Q: Which surface of the target does this nanobody cover? The target is the sulfurtransferase TusB from Gammaproteobacteria.

Target sequence: MTKKTLHLIFSLDGWQKAKPLLDSDDKVLFLQDAVYQLQANLAIETTSLYAREIDVSARNINPADNITIIDDATWVELTTAAHNVISW

Starting nanobody: QVQLQESGGGLVQPGGSLRLSCAASGFFSDDYLDSWVRQAPGEGREWVSSISYDGGTTYYADSVKGRFTIARDNVKNTLYLLMDSLKSDDTAVYYCARLDRESAQLSWGQGTQVTVSS

Here is the predicted structure of the unmutated complex.
């Protein structure tokens, strides 16, 4: 049974701290100013990268195709399904 | 900080109906998403339904579409889940949750037990 951590990334600094600690089965959600990180290629091969719709829209960020843009209901769903949630 | 308190759970026969309530008190922003989440015995948690603070947008898990209705009363600051056509699979502890969208904090209630049994 796969245990998954949901990483909530709130800032560019938070991403720098979280990035070296990612597991291959983890999920990452970029929120608020952290979405600025998505203007460039992340060089991360995880299949579960997410960005909060309202945050990317407000900042005119267009993430790469491998980033799934989600609404807040999906955010609650992801949090509900996660074994562990860490905020950065 | 918001405090959330569920009520309205109980024992009901299959095919029956039940209304859950979640009263919110304390300090909270005007920009939030309210949700119902449930956990069956020995199971992981399952998201059920969400509603925006203004009531304009509602969301449902496929397992409950057409049977459950999420609603809010802004005057009473109370969240509801109207459950119809209940099945044994709906047996669970039901929690309300509030996502404060400004601070990105998710707060949970204590849960209310719903048991669907003949």
């Amino acid at each position: 049974m796969t245990k998954k951590t949901l990483h909530l990334i709130f800032s560019l600094d938070g991403w720098q701290k979280a990035k070296p600690l990612l597991d291959s089965d983890d999920k990452v959600l970029f929120l608020q100013d952290a979405v600025y990180q998505l203007q460039a290629n992340l060089a991360i091969e995880t299949t579960s990268l997410y960005a909060r719709e309202i945050d990317v829209s407000a900042r005119n960020i267009n993430p790469a195709d491998n980033i799934t843009i989600i609404d807040d209901a999906t955010w609650v769903e992801l949090t509900t399904a996660a074994h562990n949630v860490i905020s950065w | 900080q918001v405090q959330l308190q569920e009520s309205g759970g109980g024992l009901v026969q299959p095919g029956g109906s039940l209304r859950l309530s979640c009263a919110a008190s304390g300090f909270f922003s005007d920009d939030y998403l309210d949700s119902w989440v449930r956990q069956a015995p020995g199971e992981g948690r399952e998201w059920v339904s969400s509603i925006s603070y203004d009531g304009g947008t509602t969301y449902y898990a496929d397992s409950v579409k057409g049977r459950f209705t999420i609603a809010r009363d802004n005057v009473k600051n109370t969240l509801y889940l109207l459950m119809d056509s209940l099945k044994s699979d709906d047996t669970a502890v039901y929690y309300c949750a509030r996502l404060d969208r400004e601070s990105a904090q998710l707060s949970w209630g204590q849960g209310t037990q719903v048991t669907v049994s003949s």

A: It mainly covers the TusB helix from Asp72 to Thr80, with its CDR3 loop also reaching the target's Phe10, Gln32 and Arg52. All structures and outcomes here are computed predictions, not laboratory measurements. Numbering is sequential along each chain and follows no antibody scheme.

Q: What does Tyr59Lys do in the binder's CDR2?

A: Predicted affinity is about the same, so the starting design stays. Tyrosine and lysine both rest against the target's Ala73. Lysine adds a salt bridge to the target's Asp71, but that attraction may only offset the loss of the ring.

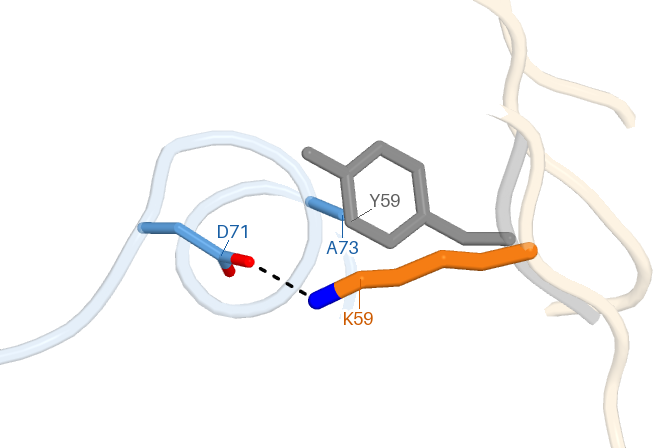
Binder swap Tyr59Lys, with the old side chain in gray, the new one in orange, and target residues Asp71 and Ala73 in blue. Dashes in these pictures mark polar contacts in a single prediction; the text goes by what most predictions agree on, which may be fewer bonds.

Q: And Ala104Gly, in CDR3?

A: Predicted affinity rises, making this mutant the best design so far. Alanine sits against the target's Phe10 and Trp75, whereas glycine only grazes them and Leu8. Contacts shift elsewhere too: binder Trp47 trades target Thr80 for Val76, and binder Arg101 reaches target Trp75. Removing the methyl group may let the nanobody settle more comfortably.

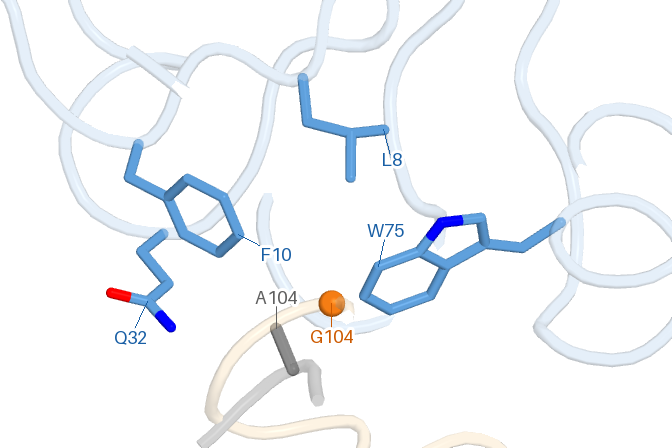
Ala104Gly with target residues Leu8, Phe10, Gln32 and Trp75.

Q: Building on that, what about Leu99Phe/Leu106Asn in CDR3?

A: The predicted effect is strongly negative, and both swaps are dropped. Binder Leu99 lies against the target's Trp75 and Val76, and binder Leu106 against its Thr79. The mutant has no reliable modelled position on TusB. Crowding by phenylalanine or the polarity of asparagine could be responsible.

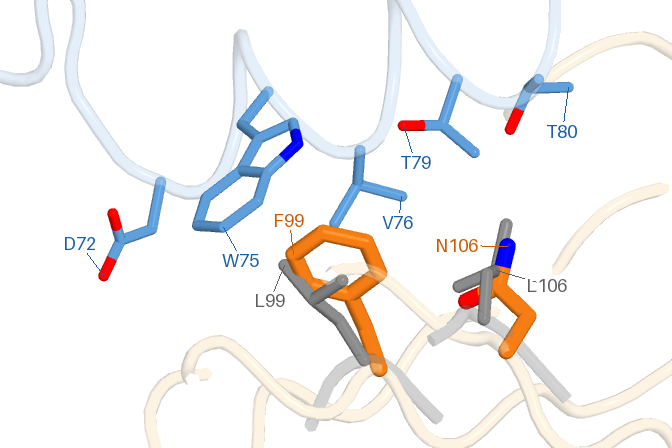
Leu99Phe/Leu106Asn with target residues including Trp75, Val76 and Thr79.

Q: How does Leu99Ile/Arg101Gln fare?

A: Predicted affinity falls sharply, so neither swap is kept. Glutamine cannot reproduce the salt bridge from binder Arg101 to target Asp72, and isoleucine presents a different shape to the target's Trp75 and Val76. The new complex is too uncertain to interpret, and either swap could be the cause.

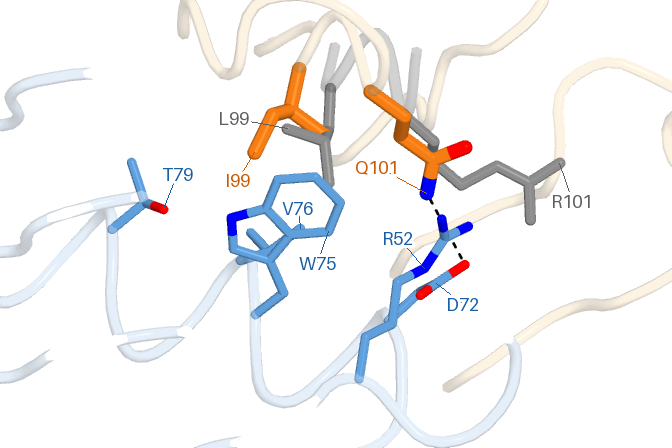
Leu99Ile/Arg101Gln with target residues including Arg52, Asp72, Trp75 and Val76.

Q: What about Leu99Ala alone?

A: It brings a large fall in predicted affinity, and leucine stays. No dependable binding arrangement emerges. Alanine is probably too short to cover the target's Trp75 and Val76, which suggests that this hydrophobic contact anchors the interface.

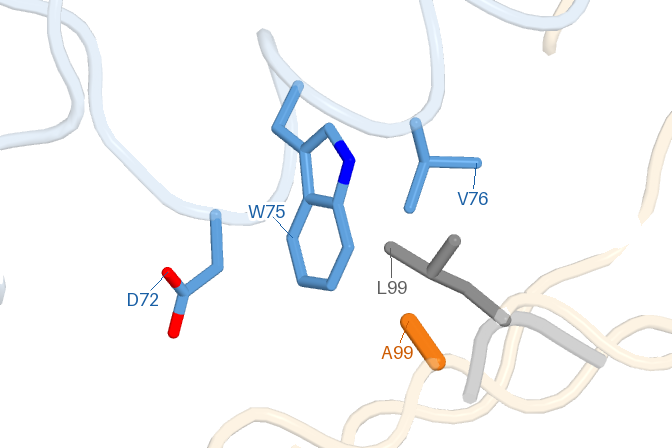
Leu99Ala with target residues Asp72, Trp75 and Val76.

Q: What happens with Ser103Thr in CDR3?

A: The predicted effect is neutral, and serine remains. Both side chains only skim the target's Phe10 and Ser87, so the extra methyl group seems to have little to engage.

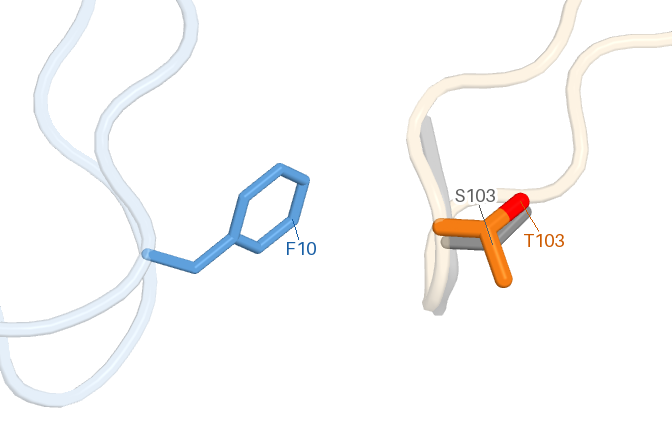
Ser103Thr beside target residue Phe10.

Q: And Ser103Phe?

A: Predicted affinity again holds level, leaving the best design so far unchanged. Even a large ring makes only glancing contact with the target's Phe10 and Ser87, as would be expected at the edge of an interface.

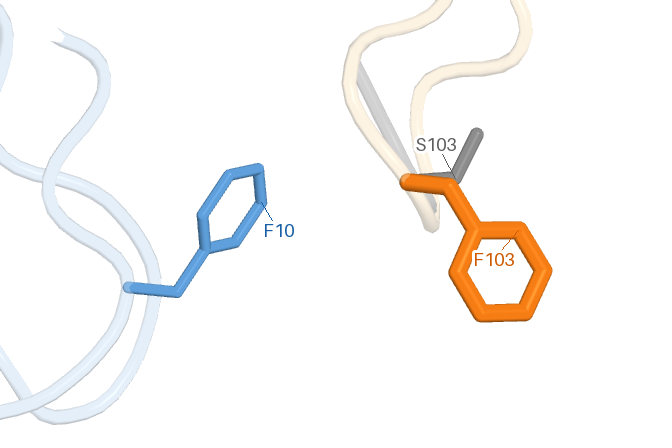
Ser103Phe beside target residue Phe10.

Q: What does Ser35Pro do in CDR1?

A: Predicted affinity falls, and the swap is discarded. Proline sits against the target's Val76, which serine hardly reaches, and binder Ser103 gains a backbone hydrogen bond to target Ser87. However, binder Glu102 loses its backbone hydrogen bond to target Gln32, and binder Arg101 fits less closely against target Asp72. Proline's rigid backbone may disturb the neighboring CDR3.

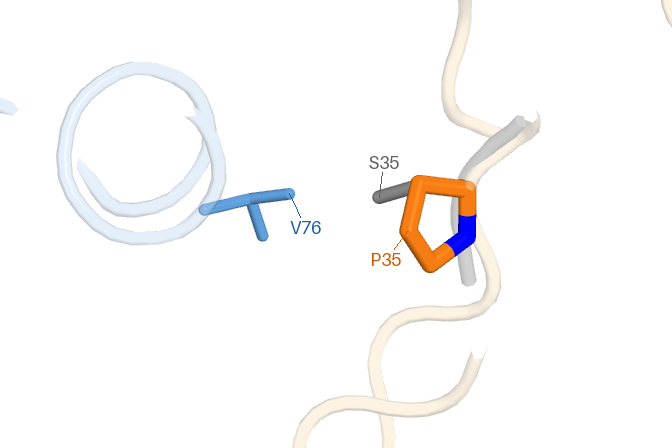
Ser35Pro beside target residue Val76.

Q: How about Arg101Gly/Gly104Trp?

A: This pair has a strongly negative predicted effect and is set aside. The mutant cannot be placed with confidence. It gives up arginine's contacts with the target's Asp72 and Trp75 while adding a bulky ring near its Leu8 and Phe10, and those effects cannot be separated.

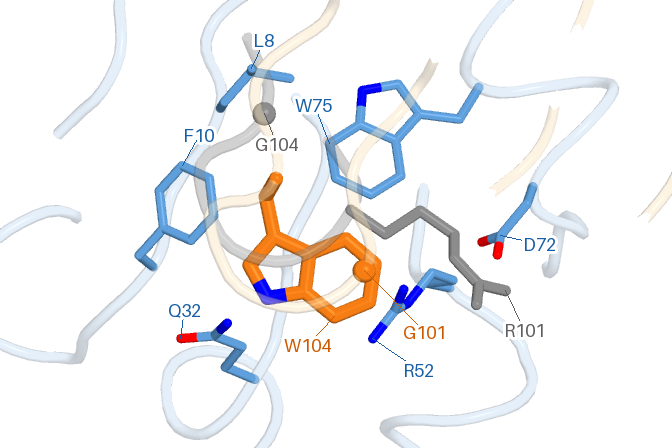
Arg101Gly/Gly104Trp with target residues including Leu8, Phe10, Asp72 and Trp75.

Q: Back in CDR2, what does Tyr59Met give?

A: A fall in predicted affinity, so tyrosine stays. Methionine still meets the target's Ala73, but binder Trp47 loses contact with target Val76. Since lysine is tolerated here, a polar tip near the target's Asp71 may matter.

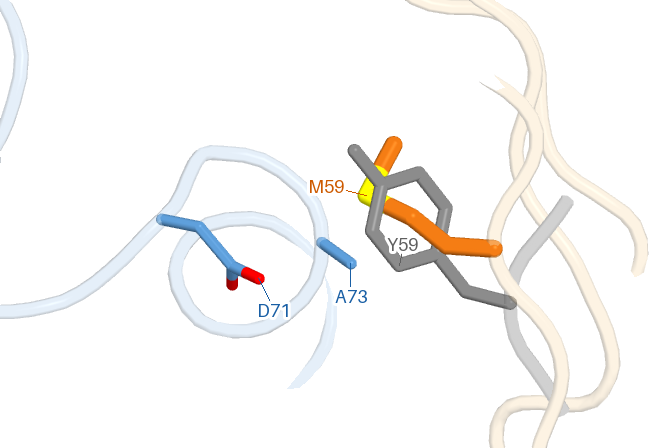
Tyr59Met with target residues Asp71 and Ala73.

Q: What about Arg101Thr?

A: The predicted effect is positive, and this swap joins Ala104Gly in the best design so far. Arginine forms a salt bridge with the target's Asp72 but also brings its positive charge close to the target's Arg52. Threonine gives up the bridge, keeps contact with target Trp75 and nestles against Arg52. Relief from repulsion plausibly outweighs the lost attraction.

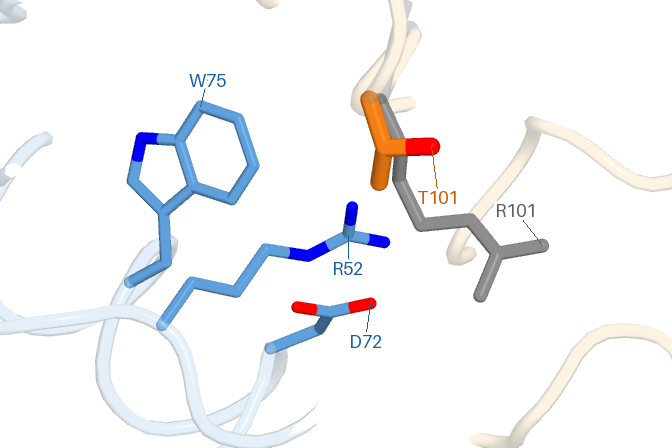
Arg101Thr with target residues Arg52, Asp72 and Trp75.

Q: How does Ser50Ala/Leu99Asn compare with that design?

A: Predicted affinity falls steeply, and the pair is rejected. Beforehand, Ser50 in the binder's CDR2 meets the target's Ala73; afterward, no trustworthy complex emerges. Polar asparagine facing the target's Trp75 and Val76 is the likelier cause, given Leu99Ala, though Ser50Ala may contribute.

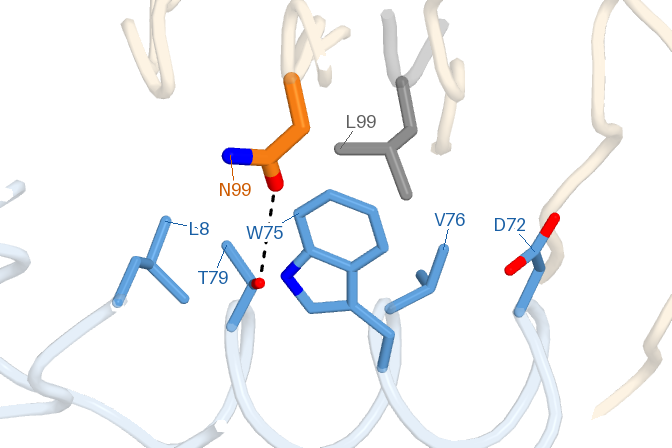
Leu99Asn with target residues including Trp75 and Val76.

Q: And Gly104Leu?

A: The predicted effect is large and negative, so glycine stays. Leucine presses against the target's Phe10, Gln32 and Trp75, where glycine makes little contact. Meanwhile, binder Thr101 loses target Trp75, binder Glu102 loses its hydrogen bond to target Gln32, and binder Trp47 shifts from target Val76 back to Thr80. Bulk here appears to prop the loop out of position, despite the added local contact.

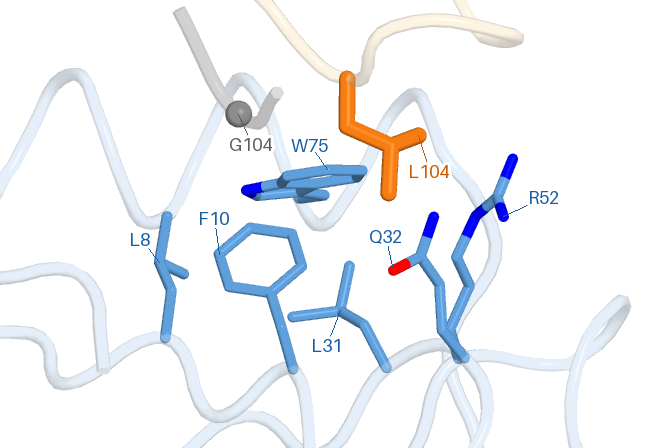
Gly104Leu with target residues including Phe10, Gln32 and Trp75.

Q: What comes of Ser35Glu?

A: Predicted affinity falls a long way, and serine is retained. The mutant's placement is uncertain, but trading a small side chain near the target's nonpolar Val76 for a longer, charged one probably costs both room and hydration.

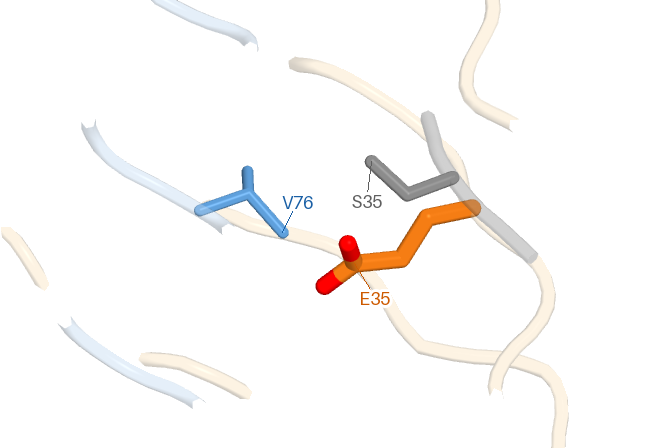
Ser35Glu beside target residue Val76.

Q: What about Tyr59Phe/Leu106His?

A: Together they have a negative predicted effect, and neither carries forward. In the best design so far, binder Tyr59 touches the target's Asp71 and Ala73; phenylalanine, lacking the hydroxyl, keeps only Ala73. Histidine retains leucine's contact with target Thr79 and adds Val76, but is more polar. Either change could explain the loss.

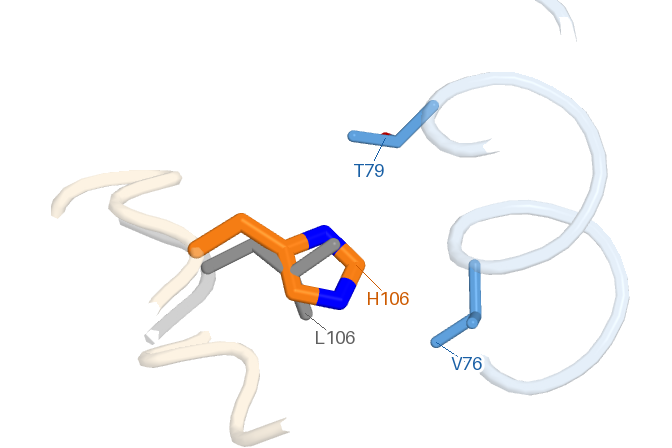
Leu106His with target residues Val76 and Thr79.

Q: What does Ser35Met/Leu99Ser do?

A: A steep fall in predicted affinity follows, and both swaps are dropped. The mutant's position on TusB is left in doubt. Serine removes leucine's hydrophobic cover from the target's Trp75 and Val76, while methionine adds bulk near Val76. Either could be responsible.

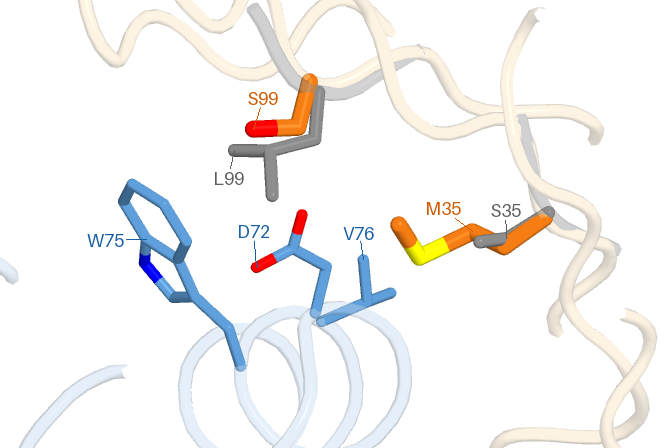
Ser35Met/Leu99Ser laid onto the earlier design's pose, with target residues Asp72, Trp75 and Val76.

Q: How does Leu33His do in CDR1?

A: Predicted affinity falls, so the swap is left out. Histidine keeps leucine's contact with the target's Asp72, reaches its Ala73 and hydrogen bonds to that residue's backbone. These contacts do not explain the decline.

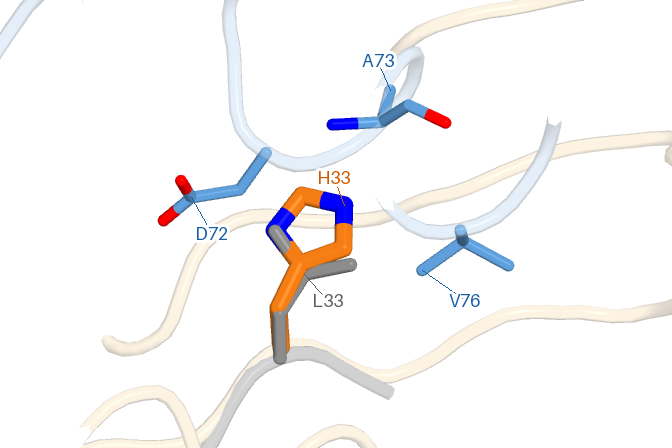
Leu33His with target residues Asp72, Ala73 and Val76.

Q: And Leu33Met/Ser103Thr?

A: Predicted affinity rises, and both swaps enter the best design so far. Methionine keeps the contact with target Asp72 and extends to Val76, while threonine, like serine, only brushes the target's Phe10 and Ser87. Ser103Thr alone is neutral in an earlier design, so the flexible, nonpolar methionine is the likelier source of the gain.

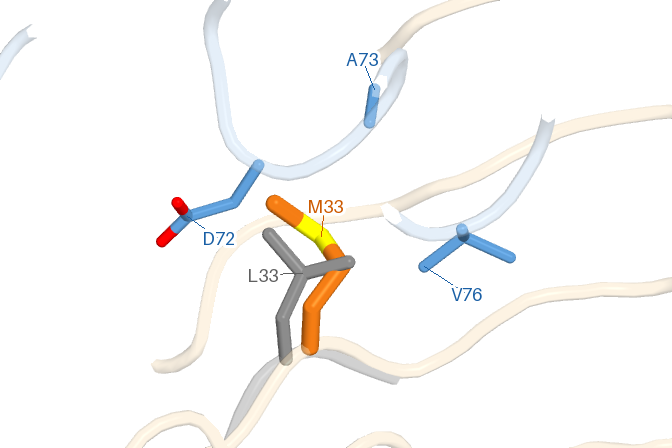
Leu33Met with target residues Asp72, Ala73 and Val76.

Q: What about Asp31Asn in CDR1?

A: Predicted affinity is essentially unchanged, and aspartate stays. Neither side chain makes lasting contact with TusB.

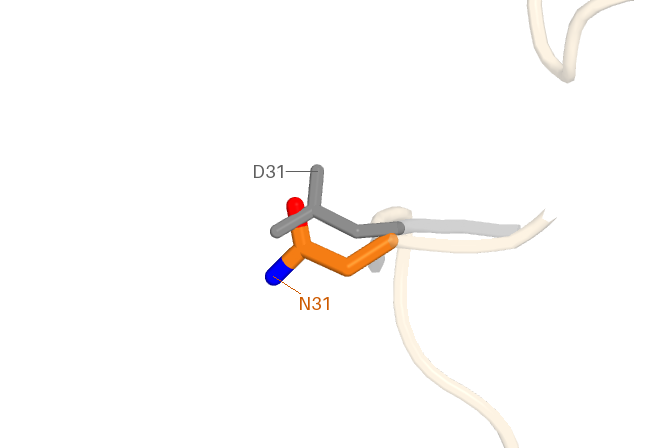
Asp31Asn, with no target residue near enough to draw.

Q: Which design is best overall?

A: The one carrying Leu33Met/Arg101Thr/Ser103Thr/Ala104Gly. Its predicted affinity is far above that of the start, and its interface is modelled with moderate confidence.

Final sequence: QVQLQESGGGLVQPGGSLRLSCAASGFFSDDYMDSWVRQAPGEGREWVSSISYDGGTTYYADSVKGRFTIARDNVKNTLYLLMDSLKSDDTAVYYCARLDTETGQLSWGQGTQVTVSS

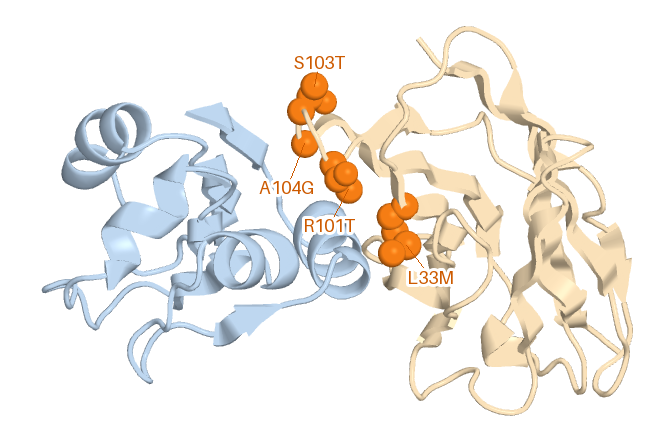
The final complex, with the target pale blue, the binder pale orange and the changed side chains as orange spheres.

Q: What does this target want from a binder?

A: The predictions favor nonpolar cover for the target's Trp75 and Val76, from binder Leu99 with support from Met33. They also favor an uncharged threonine at binder position 101, near target Arg52, and glycine at 104. Along the target helix, binder Ser50 and Tyr59 meet Ala73, Trp47 meets Glu77, Leu106 meets Thr79, and Val37 and Arg45 hold Thr80, while binder Glu102 makes a backbone hydrogen bond to target Gln32. Binder positions 31 and 103 tolerate the swaps tried. The predictions argue against shortening Leu99, adding bulk at 104, placing proline or glutamate at 35, putting histidine at 33, or losing the polar tip at 59.